Q: The target is the HTH-type transcriptional repressor YtrA: MRLLNIIIANTADPPIYRQIADQIKTAVFRGEIKPGELLPSVRMLANELQISVITTRKAYEELEQEGLIVSLPGKGTFISSKSPELLNEARFNAVEERVCETIAFAKRMGVGREKLKEIINFFMEDENR

The starting binder is: FDEAEYEYLKKLYRFDMRRAQRIKAFLVAHVNDEMEEAEGDEERREKLERRLERVIEYSAERKRRKVELYGRLLQREIEESQ

Computed backbone of the complex, before any changes:
Amino acid sequence: MRLLNIIIANTADPPIYRQIADQIKTAVFRGEIKPGELLPSVRMLANELQISVITTRKAYEELEQEGLIVSLPGKGTFISSKSPELLNEARFNAVEERVCETIAFAKRMGVGREKLKEIINFFMEDENR
Amino acid sequence: FDEAEYEYLKKLYRFDMRRAQRIKAFLVAHVNDEMEEAEGDEERREKLERRLERVIEYSAERKRRKVELYGRLLQREIEESQ
């Protein structure tokens, strides 16, 4: 079973379940957790992190819907081993979701599309100058 | 042939395609909001109409790639069972 090094910040943003899912997702994307590795059960992880089972289950459900983990009845929860192609798709999906969240956040704060584009372009252009 | 893995892949396909549809819906709504704000500004509305077309094209390409990916994975699962 894989020992997870998860650090939780008691903040409202992002919520705890998202912090858990994001750290596991990042570990998988960096190759720190290999496909096919066994993860702790929802109850074991909740106990280890001293948080509710409900919060931990929500994190695992999100990861499973993204194809990063799989729960096999009677066997446990594992990092998906089906395909590097599924992992690459999950990476792109994760970036798409974050971009959508950023666009929505900018709109809520009154930052328009053109201003958001200016910010992103400035942050990304330094290497080609 | 692992029937559980095959059914799992089909479930993932459904979730991933629904995600793609949610992304499309978000982008379309965002453009439509700007079109409503641009009422009376024909040049800005024409630019936003072009943007909407590009959103639709992006979504269609993303969905096509997902269909191809899951199709290959499902077929591979069948072949490994033989």
């Amino acid at each position: 079973m894989r020992l997870l090094n998860i650090i939780i910040a008691n903040t409202a943003d992002p919520p705890i379940y998202r912090q858990i899912a994001d750290q596991i997702k990042t570990a998988v994307f960096r190759g720190e957790i290999k496909p096919g590795e066994l993860l702790p059960s929802v109850r074991m992880l909740a106990n280890e992190l001293q948080i509710s089972v409900i919060t931990t289950r929500k994190a695992y459900e999100e990861l499973e819907q993204e194809g990063l983990i799989v729960s096999l009845p009677g066997k446990g929860t594992f990092i998906s081993s089906k395909s590097p192609e599924l992992l690459n798709e999950a990476r792109f999906n994760a970036v798409e979701e974050r971009v959508c969240e950023t666009i929505a956040f900018a709109k809520r704060m009154g930052v328009g599309r053109e201003k958001l584009k200016e910010i992103i372009n400035f942050f990304m252009e330094d290497e080609n100058r | 042939f692992d029937e559980a893995e095959y059914e799992y892949l089909k479930k993932l396909y459904r979730f991933d395609m629904r995600r793609a549809q949610r992304i499309k819906a978000f982008l379309v709504a965002h453009v439509n909001d700007e079109m409503e704000e641009a009422e009376g500004d024909e040049e800005r509305r024409e630019k936003l109409e072009r943007r909407l077309e590009r959103v639709i094209e992006y979504s269609a390409e993303r969905k096509r790639r997902k269909v191809e990916l899951y199709g290959r994975l499902l077929q591979r699962e069948i072949e490994e069972s033989q």

A: All structures and binding outcomes here are computed predictions, with no measurements behind them.

Q: In the binder, Asp16 on helix 1 hydrogen-bonds to target Asn93 near the like-charged Glu89. On helix 2, Leu69 rests against target Glu85 and Glu89, and Tyr70 against Leu86. Is D16N/L69M/Y70Q predicted to leave binding intact?

A: No, predicted binding is severely impaired, and no reliable pose emerges. Losing the ring beside Leu86 may outweigh any relief of charge repulsion, though the substitutions cannot be separated. The starting design remains the baseline, the best so far.

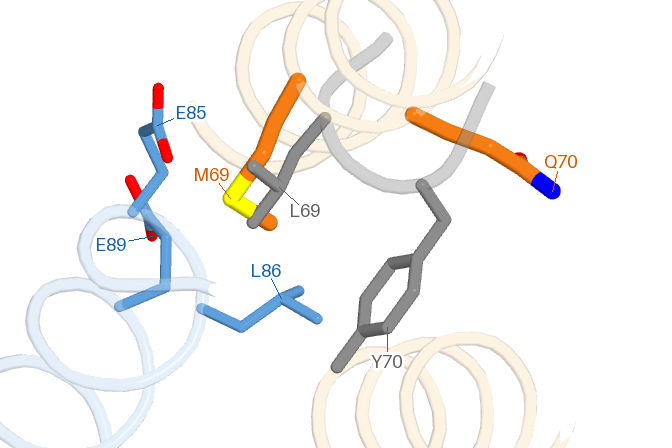
L69M and Y70Q beside target Glu85, Leu86 and Glu89, with old side chains gray, new ones orange and target residues blue. In every panel, a dashed line is a polar contact in that particular model; the text goes by what most predictions agree on, which may be fewer bonds.

Q: On helix 1, binder Lys10 has no lasting contact, while Phe15 lies against target Gln65. Does K10Q/F15H weaken or strengthen predicted binding?

A: Neither; it's about steady, so the baseline stays. Gln10 remains unengaged and His15 only grazes Gln65, suggesting that close packing there is dispensable.

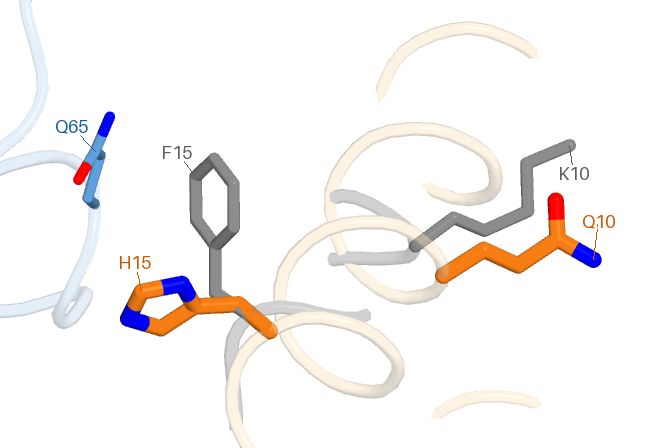
F15H and K10Q, with target Gln65.

Q: Binder Glu34 salt-bridges to target Arg113, which Leu48 brushes. Binder Arg76 skims target Lys82, Ser83 and Glu85. Does E34Q/L48E/R76Y do anything to modelled binding?

A: Yes, it weakens it greatly in the model, leaving the pose uncertain. Neutral glutamine cannot keep the salt bridge, one plausible cause. Nothing carries forward.

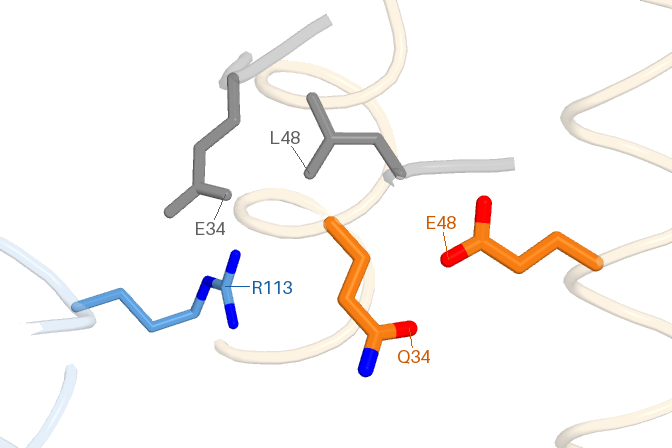
E34Q and L48E overlaid on the baseline pose, near target Arg113.

Q: Binder Ile23 touches target Cys100, and Lys66 pairs with Glu89 and hydrogen-bonds to Asn93. Is I23V/K66R expected to disrupt association?

A: Yes, predicted association is badly disrupted, and the baseline holds. Val23 and Arg66 keep those partners, and Arg66 adds a salt bridge to target Glu96, so the contacts don't explain the loss.

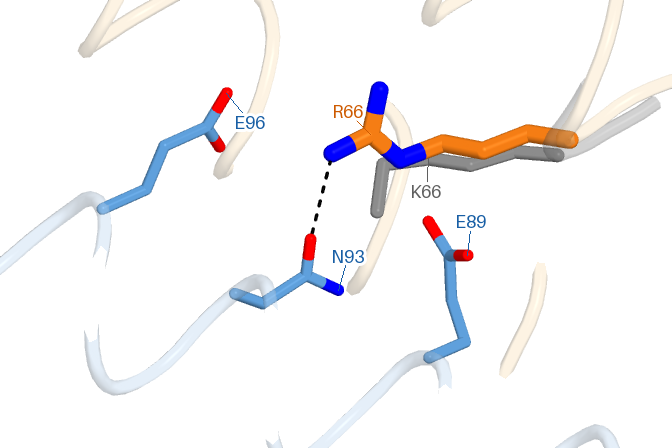
K66R with target Glu89, Asn93 and Glu96.

Q: Binder Phe15 meets target Gln65, and His30, further along helix 1, meets Ile103. Does F15Y/H30V leave predicted binding intact?

A: Yes, essentially untouched, and the baseline is unchanged. Tyr15 adds a hydrogen bond to Gln65, while Val30 only brushes target Ile103 and Arg113. The effects may be small or may cancel.

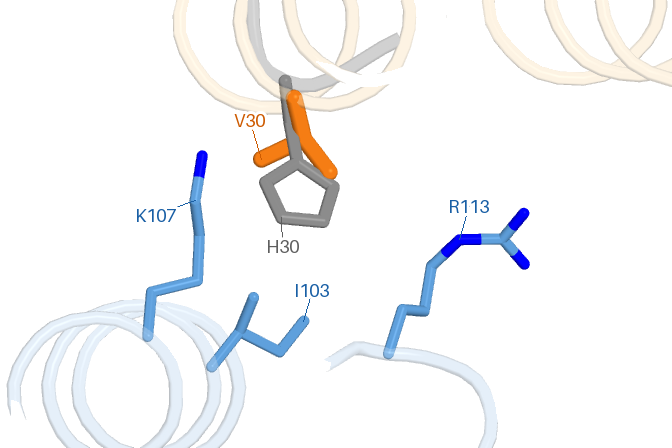
H30V with target Ile103, Lys107 and Arg113.

Q: On helix 1, binder Val12 would replace a leucine lying against target Gly67, and Arg23 the isoleucine against Cys100. Does L12V/I23R weaken or strengthen computed binding?

A: It strengthens it in the prediction and becomes the baseline. Val12 keeps the Gly67 contact. Arg23 still touches Cys100, but also salt-bridges to target Glu96 and Glu97 and hydrogen-bonds to Asn93. A long, positive side chain probably suits this acidic patch, although Val12 may share the credit.

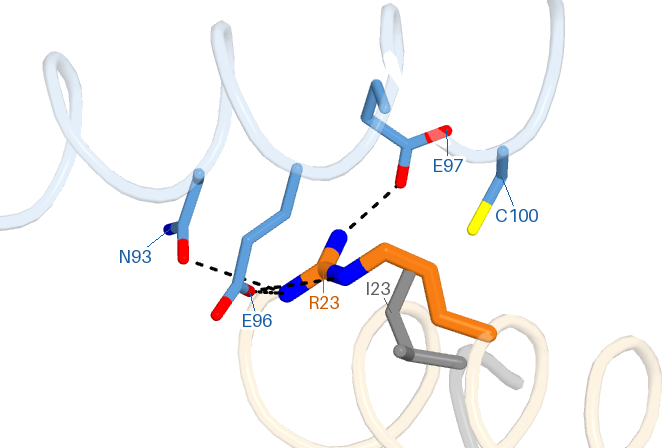
I23R with target Asn93, Glu96, Glu97 and Cys100.

Q: Binder Tyr8 now hydrogen-bonds to the backbone of target Glu64 and Ile69. On helix 2, Arg51 sits near the like-charged target Arg113, and Leu74 has no stable partner. Does Y8R/R51V/L74M do anything to predicted binding?

A: Yes, it strengthens it, and all three substitutions join the baseline. Arg8 hydrogen-bonds to target Ser80 and the Gly67 backbone, and lies against Val70. Val51 just grazes Arg113, and Met74 stays unengaged. Both the new hydrogen bonds and the removed repulsion could contribute.

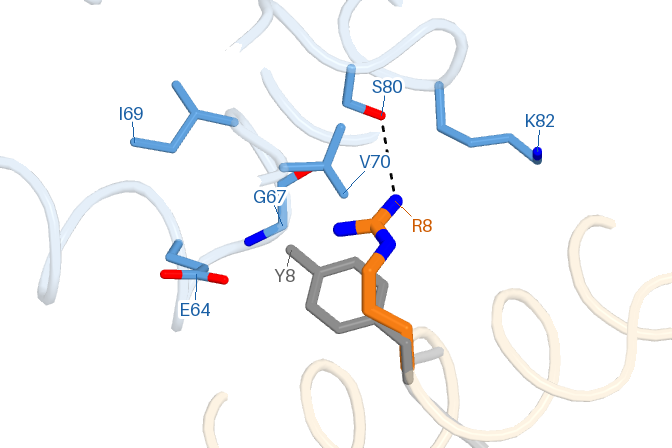
Y8R with target Glu64, Gly67, Ile69, Val70, Ser80 and Lys82.

Q: Binder Phe26 covers target Cys100, Ile103 and Ala104, and Val51 skims Arg113. Binder Arg62 bridges Glu89 and Glu96 and hydrogen-bonds to Asn93. Does F26V/V51E/R62Y disrupt modelled association?

A: Yes, severely, with no trustworthy pose, so it is dropped. Valine probably covers less of the hydrophobic patch, and tyrosine lacks the charge to pair with the glutamates.

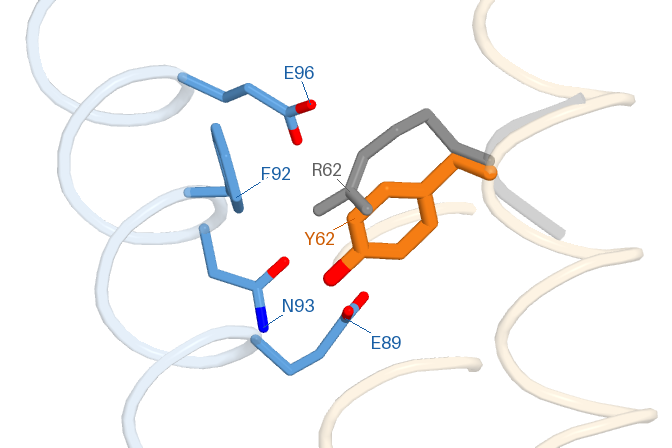
R62Y overlaid on the baseline pose, with target Glu89, Phe92, Asn93 and Glu96.

Q: Binder Arg8 holds target Gly67, Val70 and Ser80, Leu48 brushes Arg113, and Leu69 rests on Glu85 and Glu89. Is R8A/L48M/L69V expected to leave binding intact?

A: No, it impairs predicted binding, and the baseline stands. Met48 packs against Arg113 and Val69 keeps both partners, but Ala8 loses steady contact. The missing arginine is the likeliest cause.

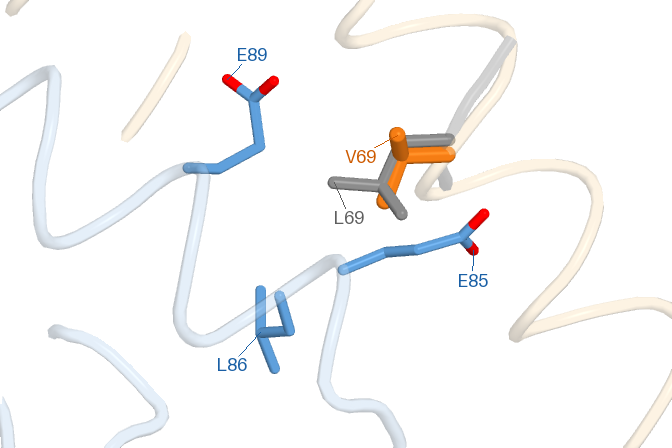
L69V with target Glu85, Leu86 and Glu89.

Q: Binder Leu27 touches target Cys100, while Glu34 and Glu77 pair with target Arg113 and Lys82. Does L27I/E34S/E77K weaken or strengthen predicted binding?

A: It weakens it and is set aside. Ile27 keeps its contact, but Ser34 scarcely reaches Arg113, and Lys77 puts positive charge beside Lys82. Binder Arg8 also loses its hydrogen bonds. These basic target residues seem to prefer acidic partners.

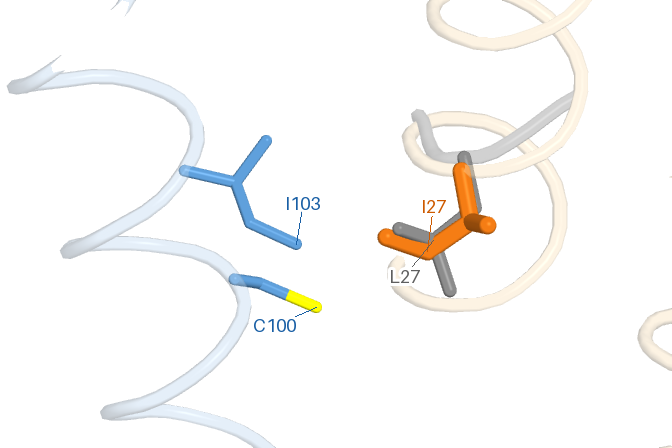
L27I with target Cys100 and Ile103.

Q: Binder Val12 nestles against target Glu66 and Gly67, and Arg23 spans Asn93, Glu96, Glu97 and Cys100. Does V12K/R23N do anything to computed binding?

A: Yes, predicted binding falls sharply, with no dependable pose, so the baseline stays. Asparagine lacks arginine's reach and charge, and lysine may fit poorly against the Gly67 loop.

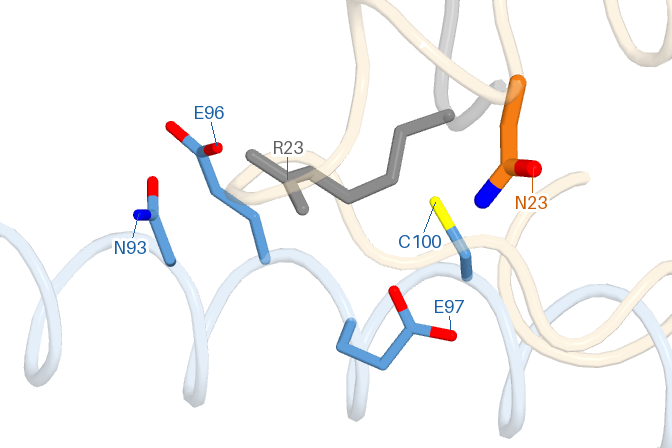
R23N overlaid on the baseline pose, with target Asn93, Glu96, Glu97 and Cys100.

Q: Binder Asp16 hydrogen-bonds to target Asn93, Tyr58 hydrogen-bonds to Glu96, and Arg44 has no regular partner. Is D16E/R44G/Y58F predicted to disrupt association?

A: Yes, heavily; the model finds no convincing pose, and nothing is kept. Phe58 lacks the bonding hydroxyl, Glu16 may push its charge closer to target Glu89, and glycine could destabilize helix 2.

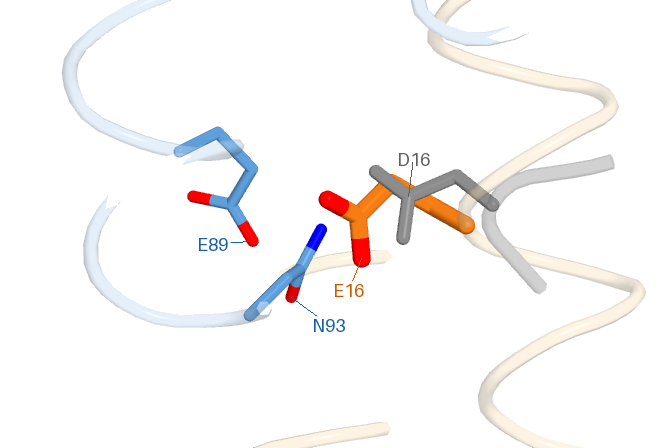
D16E overlaid on the baseline pose, with target Glu89 and Asn93.

Q: Binder Phe15 lies on target Gln65, and Lys66 engages Glu89 and Asn93. Does F15I/K66L leave modelled binding intact?

A: No, it is greatly impaired in the model, and the baseline holds. Ile15 still touches Gln65, while Leu66 rests on Glu89 without the salt bridge or hydrogen bond. That loss may matter, but the arginine design also fared badly, so charge alone may not suffice there.

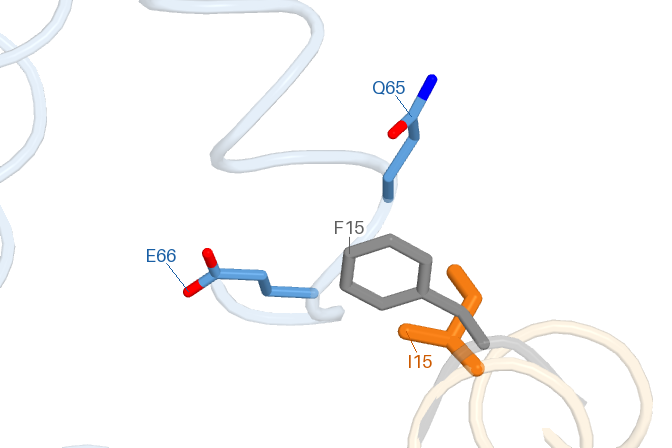
F15I with target Gln65 and Glu66.

Q: Binder Phe15, Tyr58 and Tyr70 contact target Gln65, Glu96 and Leu86, respectively. Does F15Y/Y58S/Y70G weaken or strengthen predicted binding?

A: It weakens it drastically, leaves the pose unresolved and is discarded. Tyr15 appeared in a neutral design earlier, so suspicion falls on stripping two rings from helix 2.

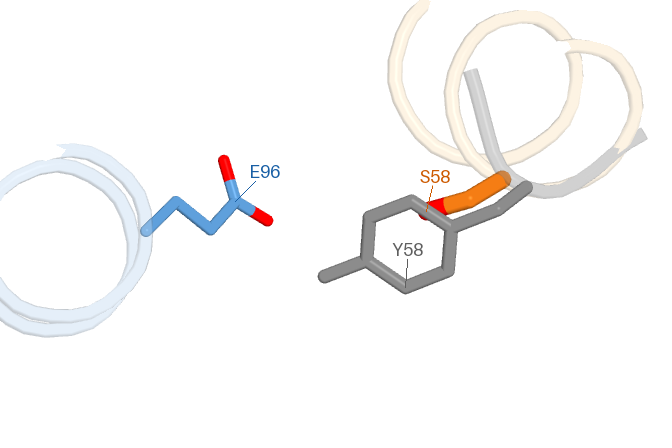
Y58S overlaid on the baseline pose, with target Glu96.

Q: Binder Val12 sits against target Glu66 and Gly67, and Glu77 pairs with Lys82. Does V12H/E77Y do anything to expected binding?

A: Yes, the model has it far weaker, so the baseline stays. His12 gains hydrogen bonds to the backbone of target Gln65 and Glu66, but Tyr77 loses contact. Binder Glu5 also loses its bridge to Lys82, and Arg8 its hydrogen bonds, which probably outweighs the gain.

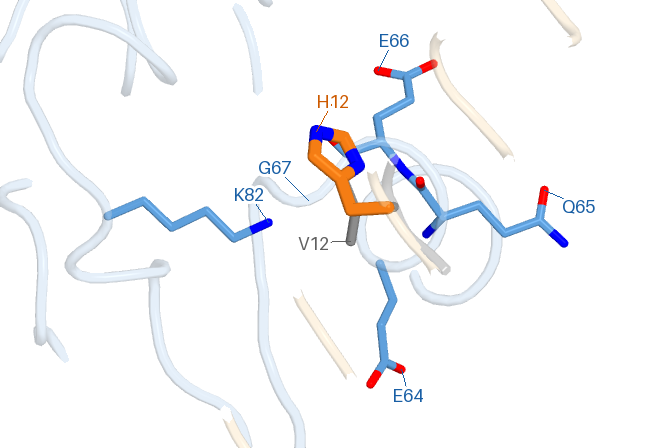
V12H with target Glu64, Gln65, Glu66, Gly67 and Lys82.

Q: Binder Phe15 touches target Gln65, and Arg23 reaches Asn93, Glu96, Glu97 and Cys100. Does F15R/R23I disrupt predicted association?

A: Yes, it is weaker, and neither substitution is kept. Arg15 hydrogen-bonds to Gln65, but Ile23 touches only Cys100. Binder Arg19 leaves target Glu66 for Asn93 and Glu96, apparently without making up for Arg23.

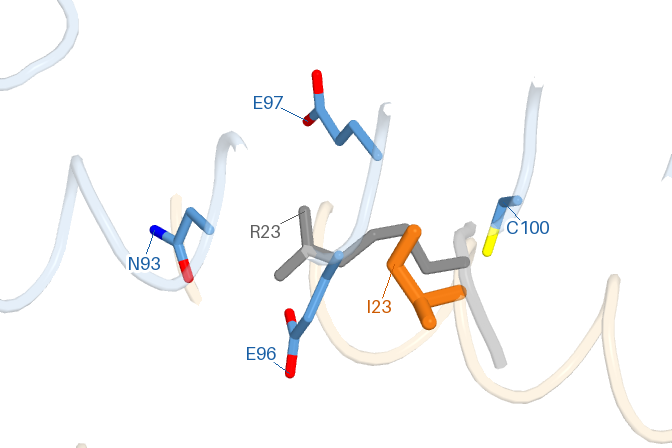
R23I with target Asn93, Glu96, Glu97 and Cys100.

Q: Binder Arg8 contacts target Gly67, Val70 and Ser80, Val12 touches Glu66 and Gly67, and Leu48 skims Arg113. Is R8Q/V12Q/L48E predicted to leave binding intact?

A: No, predicted binding is severely impaired, with no credible pose, and the baseline remains. The shorter Gln8 may miss arginine's partners, though either other substitution could contribute.

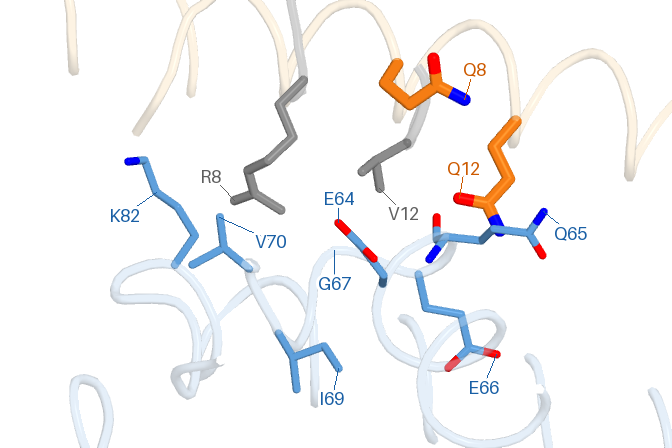
R8Q and V12Q overlaid on the baseline pose, near target Glu64 through Gly67, Ile69, Val70 and Lys82.

Q: Which design is best overall?

A: The one carrying Y8R/L12V/I23R/R51V/L74M, with a confidently modelled interface and far better predicted binding than the start: FDEAEYERLKKVYRFDMRRAQRRKAFLVAHVNDEMEEAEGDEERREKLERVLERVIEYSAERKRRKVELYGRLMQREIEESQ

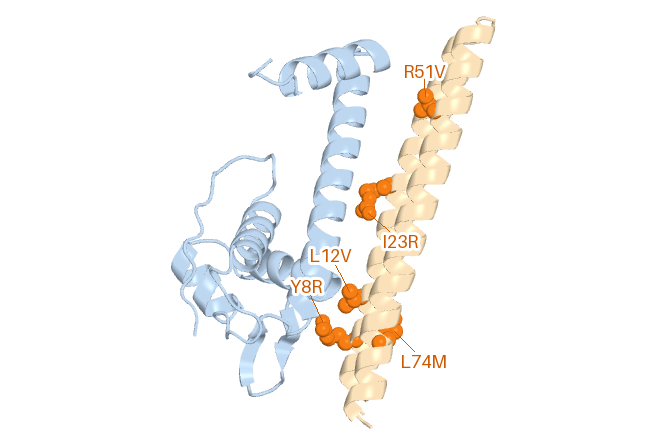
The final complex, with the target pale blue, the binder pale orange and substituted side chains as orange spheres.

Q: What does this target want from a binder?

A: The predictions favor positive side chains facing its acidic helix: binder Arg23, Arg62 and Lys66 around target Glu89, Asn93, Glu96 and Glu97, with Tyr58 hydrogen-bonding to Glu96. They favor acidic Glu34 opposite target Arg113, and Glu5 and Glu77 opposite Lys82. Binder Arg8 and a compact Val12 suit the Gly67 loop, while the rings of Phe26 and Tyr70 cover target Ile103 and Leu86. Binder position 15 appears to tolerate histidine or tyrosine.

They disfavor shrinking those rings, removing salt bridges, or placing positive charge beside target Lys82 or Arg113. Extra contacts alone do not ensure improvement, and because every design combines substitutions, each position's role remains an inference.